# Side-chain substitutions in a minibinder against a Eubacteriales recombinase family protein

The starting design was an 82-residue helical minibinder, modelled against a recombinase family protein from Eubacteriales. No structure or effect described here was measured; all were predicted by computation.

Target sequence: MDKKVQKRIAFGYNRGFSNNIEINELQAMTVKLIYELYADGESMGSISARFESCSIPSPYNNPKWGKQAISKILSYERYIGDENYPKIIDEELINRVQRVRLEKAK

Starting design: MREELARLLRELNREEPQKAARVFILMSHYARKSTRELRRKAAELLEFARASGSEKVEEIARLFIEEPDEAKEAFEEYLRSQ

The predicted pose of the binder on its target:
Amino acid sequence: MDKKVQKRIAFGYNRGFSNNIEINELQAMTVKLIYELYADGESMGSISARFESCSIPSPYNNPKWGKQAISKILSYERYIGDENYPKIIDEELINRVQRVRLEKAK
Amino acid sequence: MREELARLLRELNREEPQKAARVFILMSHYARKSTRELRRKAAELLEFARASGSEKVEEIARLFIEEPDEAKEAFEEYLRSQ
Repeated sequence: MDKKVQKRIAFGYNRGFSNNIEINELQAMTVKLIYELYADGESMGSISARFESCSIPSPYNNPKWGKQAISKILSYERYIGDENYPKIIDEELINRVQRVRLEKAK
Repeated sequence: MREELARLLRELNREEPQKAARVFILMSHYARKSTRELRRKAAELLEFARASGSEKVEEIARLFIEEPDEAKEAFEEYLRSQ
């Protein structure tokens, strides 16, 4: 019998004692920062550099964030929350980020 | 207020440096914005801190809500002294 392969928990969350999904406080603060800074016009590279200079750990426990790691967080829709995942980012902030992403894609 | 905020920031940075780094980045960002935007963000931080049980962050956020201009000045003085 193959062992069941567990999916990695999304950045911002922990798997709790009862196998429930809980907020990881520090990671959730990091997610909020990424959304807030980007929504106000800061580039993904600038956000990455700032986090690296402050020794804020990346999702892969890598000291370097990289633009793709920031982009992945900005595109993750589960942060709005559902019956299983607590909310980290409200709809207003997600909508602001979406507007910025569309403008930059033009 | 100035001495109280400086003590809270110093203690947060000493006791929970990873949390402090995130709070400092956030408040530095919003200190450059209008007083109303700073106060609004502090209110959001307060709610998050209460939900997370982060008492020192809650106290810091409350100071920015109650006296945003004074708290901003005290925060900037603290950062200059580091």

The binder's second helix supplied most of the interface. Its Arg22 lay against target Leu26, Met29, Leu33 and Ile56, and hydrogen-bonded to Thr30 and the Leu26 backbone. Binder Ile25 met target Leu33, Arg50, Phe51 and Cys54, while binder Gln18 hydrogen-bonded to the backbone of Ser55 in a target loop. Farther along, binder His29 and Lys33 engaged target Asp40, and Tyr30 engaged target Glu36. From the third helix, Lys41 formed a salt bridge with target Glu36, and Phe48 rested on target Glu25 and Met29.

Each variant was compared with the reference, the best design up to that point. All substitutions were in the binder.

## 1. p.Lys33Arg

With p.Lys33Arg, predicted binding was unchanged. Lysine had lain against target Asp40 and formed a salt bridge with it. Arginine, also positively charged, kept the bridge without the packing. The starting design remained the reference.

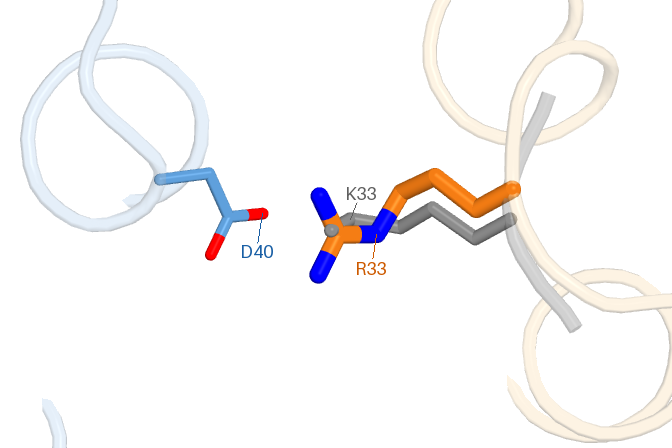
The p.Lys33Arg substitution beside target Asp40, with the old side chain in gray, the new one in orange and target residues in blue. In every panel, a dashed line is a polar contact in that particular model; a bond that most other predictions lack is treated as absent in the text.

## 2. p.Lys19Glu

The p.Lys19Glu variant ranked worse and was dropped. Both side chains only grazed target Leu26. Elsewhere, binder Ala21 gained contact with target Cys54, and binder Gln18 lost its hydrogen bond to target Ser55. The new negative charge may have been unwelcome near target Glu25, although the direct contacts did not establish this.

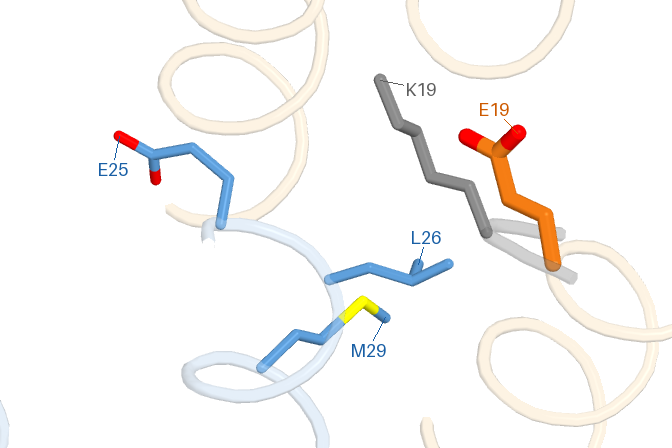
The p.Lys19Glu substitution with target Glu25, Leu26 and Met29.

## 3. p.Arg22Glu, p.Val23Arg and p.Tyr30Trp

Together, p.Arg22Glu, p.Val23Arg and p.Tyr30Trp underperformed in silico and were not retained. The variant could not be placed reliably on the target. In the reference, Arg22 had spanned the hydrophobic patch around target Met29 and Leu33, Val23 had brushed target Met29, and Tyr30 had hydrogen-bonded to target Glu36. A short acidic side chain would plausibly suit that patch poorly, and tryptophan lacks tyrosine's hydroxyl, but the individual effects could not be separated.

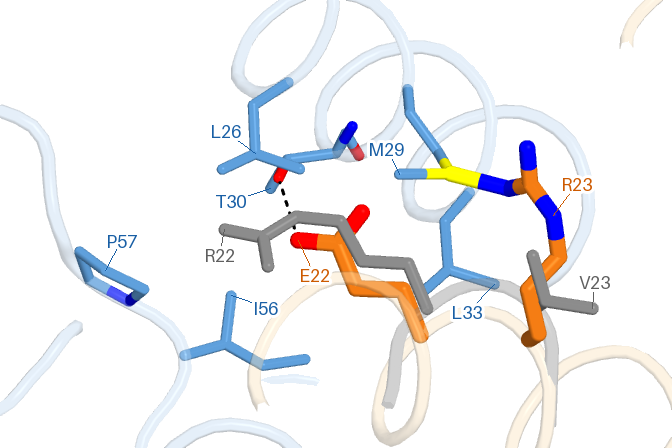
The p.Arg22Glu and p.Val23Arg substitutions with target Leu26, Met29, Thr30, Leu33, Ile56 and Pro57.

## 4. p.Gln18Trp

The p.Gln18Trp substitution was predicted to destabilize the complex severely. Glutamine had hydrogen-bonded to the backbone of target Ser55, whereas the variant had no dependable binding position. A rigid indole may have been unable to replace the slender amide beside this loop, and Gln18 was kept.

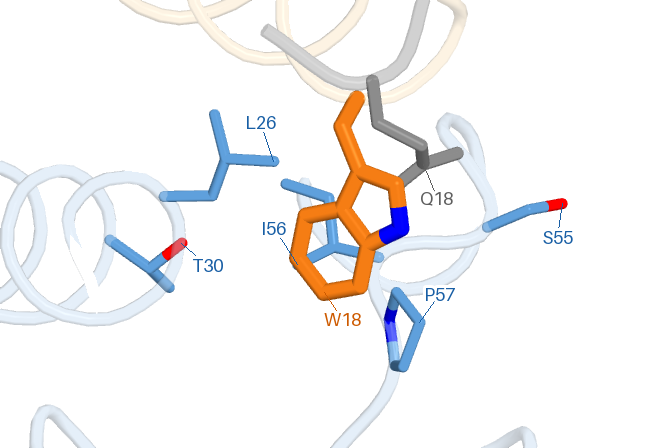
The p.Gln18Trp substitution with target Leu26, Thr30, Ser55, Ile56 and Pro57.

## 5. p.Ala21Phe

Predicted binding was reduced by p.Ala21Phe, which was discarded. Alanine in the second helix had just reached target Cys54. With phenylalanine, the placement of the binder became uncertain, suggesting too little room for an aromatic ring between the two chains.

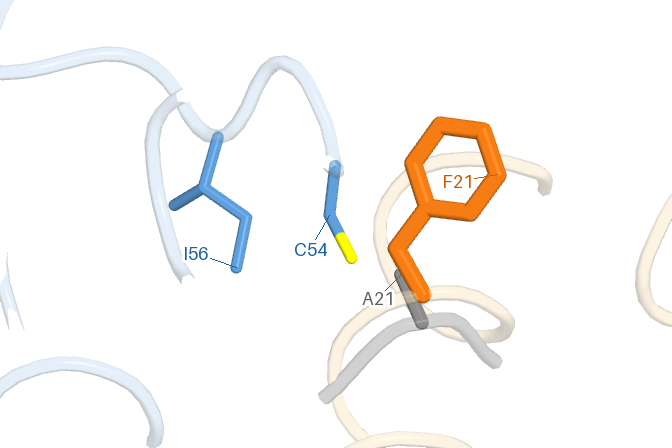
The p.Ala21Phe substitution with target Cys54 and Ile56.

## 6. p.Phe24Ile

The p.Phe24Ile variant ranked better and became the reference. Neither residue at this second-helix position touched the target consistently, although binder Phe48 gained contact with target Ala28. The benefit was presumably indirect, perhaps because the smaller hydrophobic side chain let the binder's helices settle differently.

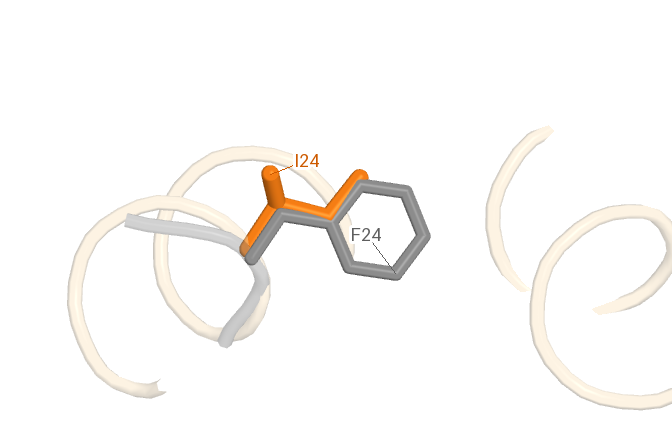
The p.Phe24Ile substitution, with no target residue near enough to be drawn.

## 7. p.Gln18Met

The p.Gln18Met substitution was expected to reduce affinity sharply and was rejected. In the reference, glutamine lay against target Leu26 and hydrogen-bonded to the Ser55 backbone. Methionine yielded no trustworthy arrangement of the complex. Because it resembles glutamine in size but lacks the amide, bulk alone seemed insufficient to explain this position's sensitivity.

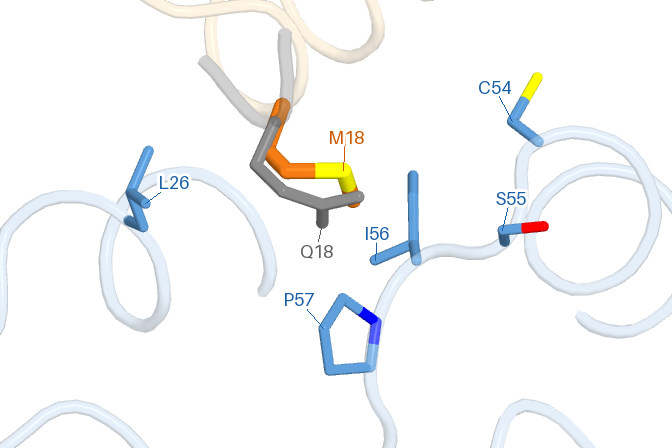
The p.Gln18Met substitution with target Leu26, Cys54, Ser55, Ile56 and Pro57.

## 8. p.Val23Leu, p.Ile25Leu and p.Lys41Asn

The combination of p.Val23Leu, p.Ile25Leu and p.Lys41Asn ranked far worse and was set aside. Its position on the target was unresolved. Val23 had been marginal to the interface, but Ile25 had nestled among target Leu33, Arg50, Phe51 and Cys54, and Lys41 had paired with target Glu36. Leucine branches farther from the backbone than isoleucine, and neutral asparagine cannot form a salt bridge. Either difference could have mattered, and no substitution was isolated.

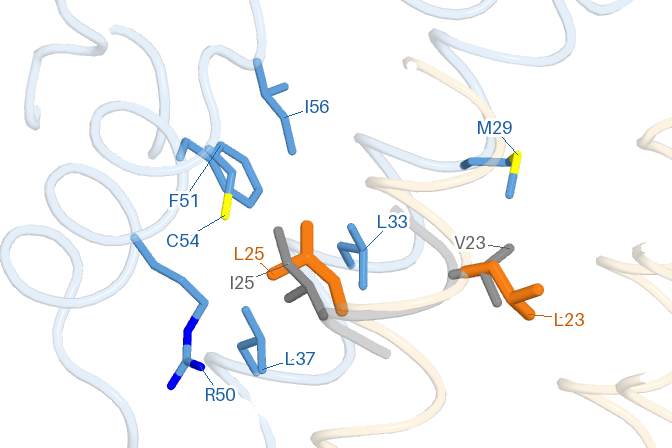
The p.Ile25Leu and p.Val23Leu substitutions, laid onto the earlier design's pose, with target Met29, Leu33, Leu37, Arg50, Phe51, Cys54 and Ile56.

## 9. p.Ser52Val

Predicted binding improved with p.Ser52Val, which joined Ile24 in the reference. Both serine and valine lay against target Glu25 from the third helix, but the surrounding contacts shifted. Binder Gln18 reached target Pro57, binder Leu26 reached target Met29, and binder Phe48 reached target Leu26. Meanwhile, binder Lys19 lost its salt bridge to target Glu25 and its contacts with target Leu26 and Met29. Valine may have offered a better nonpolar surface to the glutamate's methylene groups, favoring a slightly different seating.

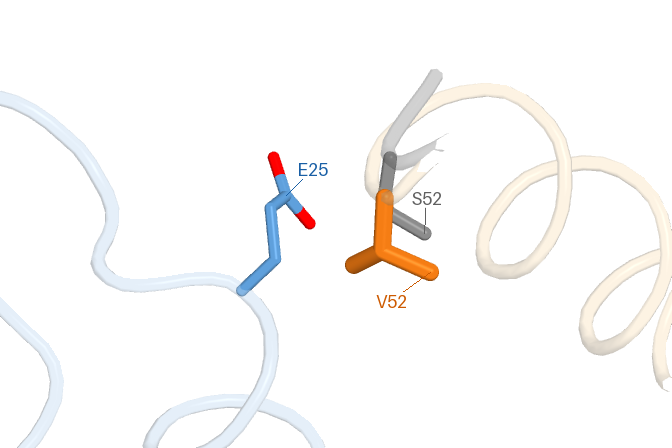
The p.Ser52Val substitution beside target Glu25, with the old binder laid onto the new pose.

## 10. p.Lys33Phe

The p.Lys33Phe variant ranked level with the reference and was not adopted. Phenylalanine gave up the salt bridge to target Asp40 and found no lasting partner. Binder Lys19 regained its bridge to target Glu25, binder Gln18 traded target Ser55 and Pro57 for Leu26, and binder Ala21 left target Ile56. The Asp40 bridge therefore appeared dispensable, although these rearrangements may have compensated for it.

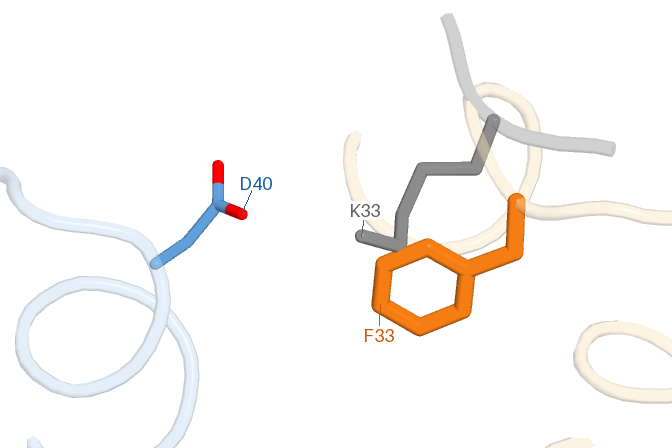
The p.Lys33Phe substitution with target Asp40.

## 11. p.Glu37Leu

The p.Glu37Leu substitution was predicted to stabilize the complex and was carried forward with Ile24 and Val52. Neither side chain at this third-helix position engaged the target persistently, so contacts did not explain the result. Leucine may have steadied the helix or usefully removed a negative charge.

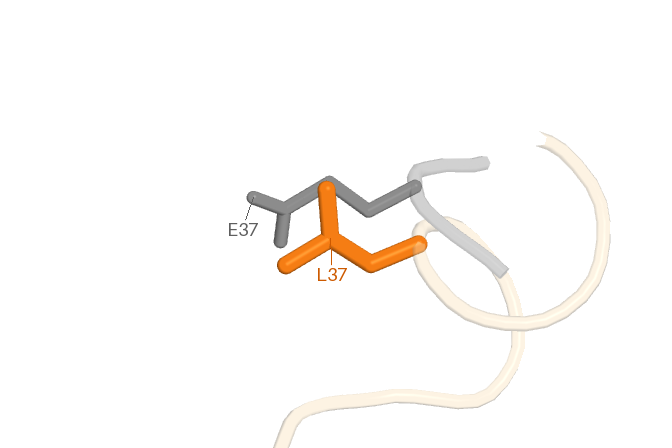
The p.Glu37Leu substitution, with no target residue close enough to be shown.

## 12. p.Val52Ser

The reversion p.Val52Ser underperformed by a wide margin in silico, so valine stayed. Serine still touched target Glu25, and binder Lys19 returned to target Glu25 and Met29. However, binder Ile25 lost target Phe51, binder Leu26 lost target Met29, and binder Phe48 lost target Leu26. This largely mirrored variant 9, supporting the inference that Val52 favored hydrophobic packing worth more than the Lys19 salt bridge.

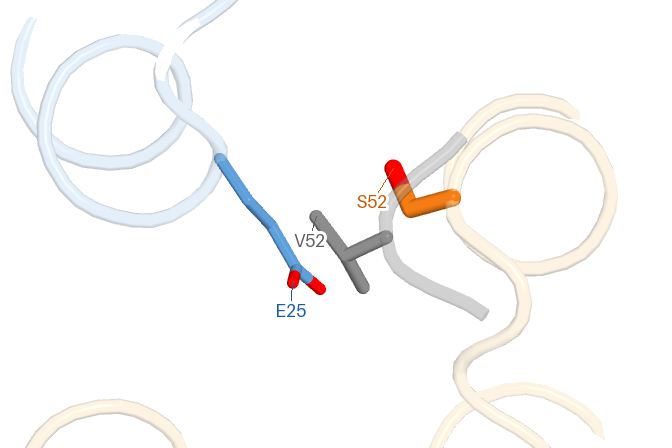
The p.Val52Ser substitution beside target Glu25, with the old binder superposed on the new pose.

## 13. p.Gln18Lys

With p.Gln18Lys, predicted binding was greatly reduced, and the reference stood. Glutamine had hydrogen-bonded to the target Ser55 backbone and rested against Pro57, whereas lysine only skimmed target Leu26 and Pro57. Taken with tryptophan and methionine, this suggested that the site preferred a neutral, polar side chain of moderate size.

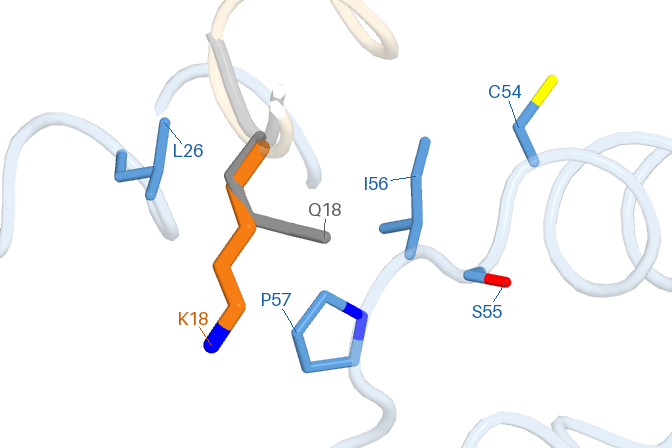
The p.Gln18Lys substitution with target Leu26, Cys54, Ser55, Ile56 and Pro57.

## 14. p.Ala21Gly, p.Arg22Ile and p.Ile25Val

Jointly, p.Ala21Gly, p.Arg22Ile and p.Ile25Val were expected to enhance affinity, and all three entered the reference. Alanine had lain against target Ile56, whereas glycine only approached Cys54 and Ile56. Ile22 lost arginine's hydrogen bonds but covered target Leu26, Met29, Thr30, Leu33 and Ile56. Val25 kept target Leu33, Phe51 and Cys54, exchanging Arg50 for Ile56.

Smaller side chains may have fitted this largely nonpolar surface more snugly while avoiding a partly buried charge, though none could be credited alone. Binder Leu26 lost target Met29, and binder Gln18 lost its bond to target Ser55, so that bond was probably not the whole reason glutamine had been preferred.

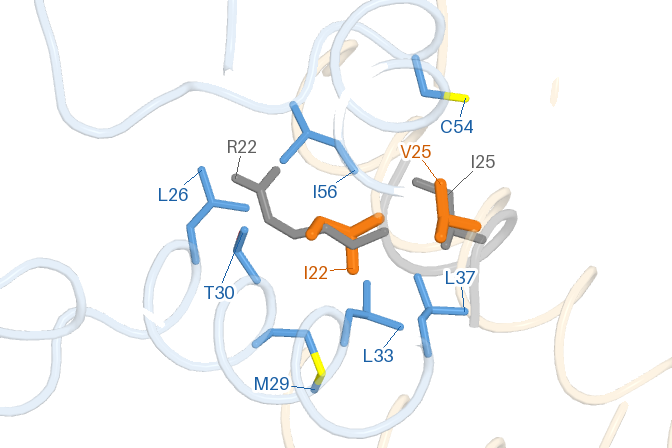
The p.Arg22Ile and p.Ile25Val substitutions with target Leu26, Met29, Thr30, Leu33, Leu37, Cys54 and Ile56.

## 15. p.Val25Met

The p.Val25Met variant ranked far worse and was not kept. Methionine retained valine's contacts with target Leu33, Phe51, Cys54 and Ile56 and added Arg50, so lost contacts were not the explanation. Its long, flexible chain may have crowded a site better suited to a compact, β-branched residue.

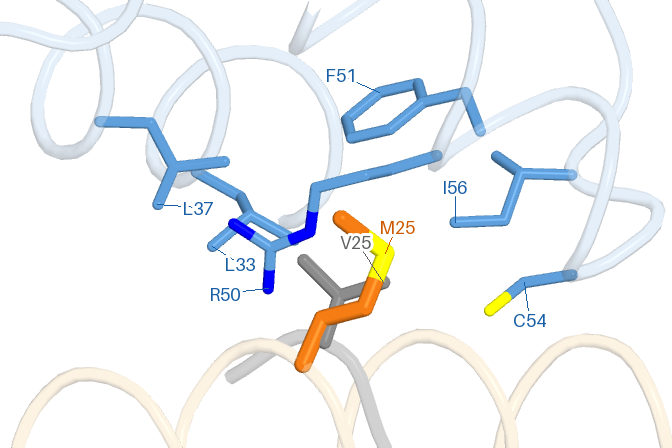
The p.Val25Met substitution with target Leu33, Leu37, Arg50, Phe51, Cys54 and Ile56.

## 16. p.Lys33Met

The p.Lys33Met substitution left predicted binding essentially unaltered, and lysine remained. Methionine could not form the salt bridge and made only glancing contact with target Asp40. As with arginine and phenylalanine, the position seemed tolerant, perhaps because an ion pair at the interface edge competes with water.

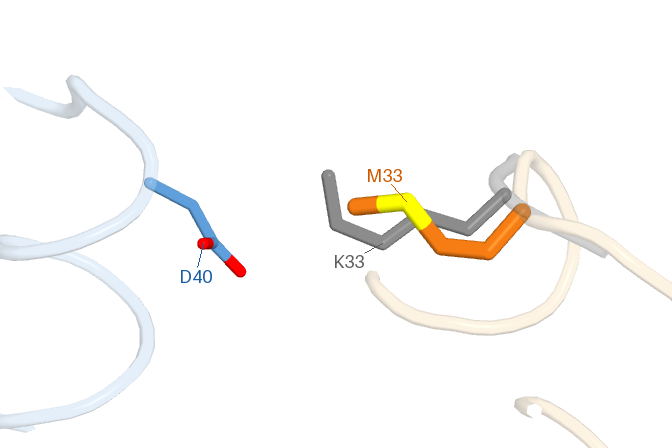
The p.Lys33Met substitution with target Asp40.

## The final design and the target's preferences

The best design overall was variant 14, which carried p.Ala21Gly, p.Arg22Ile, p.Phe24Ile, p.Ile25Val, p.Glu37Leu and p.Ser52Val. It ranked far better than the starting design, and its interface was predicted with confidence.

Final design: MREELARLLRELNREEPQKAGIVIVLMSHYARKSTRLLRRKAAELLEFARAVGSEKVEEIARLFIEEPDEAKEAFEEYLRSQ

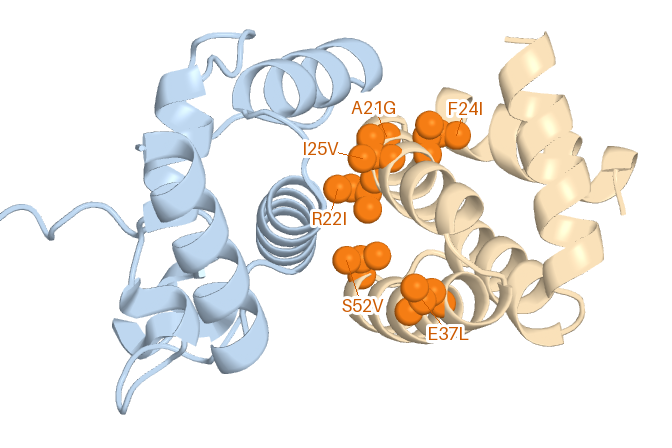
The whole final complex, with the target in pale blue, the binder in pale orange and side chains that differ from the start as orange spheres.

The predictions favored compact hydrophobic side chains against the target surface formed by Leu26, Met29, Thr30, Leu33, Phe51, Cys54 and Ile56. Binder Ile22 and Val25 carried this contact beside a minimal residue at position 21, a combination assessed only as a set. Glutamine was preferred at binder position 18, by the target's Ser55–Pro57 loop, and valine over serine at position 52, against target Glu25. Binder Ile24 and Leu37 were favored without steady contact of their own.

Binder Leu26 and Phe48 extended the nonpolar contact, while His29, Tyr30 and Lys41 supplied polar partners for target Asp40 and Glu36, but none was varied alone. Binder position 33 did not need its charge. The predictions argued against an aromatic ring at binder position 21, methionine at 25, glutamate at 19, and tryptophan, methionine or lysine at 18.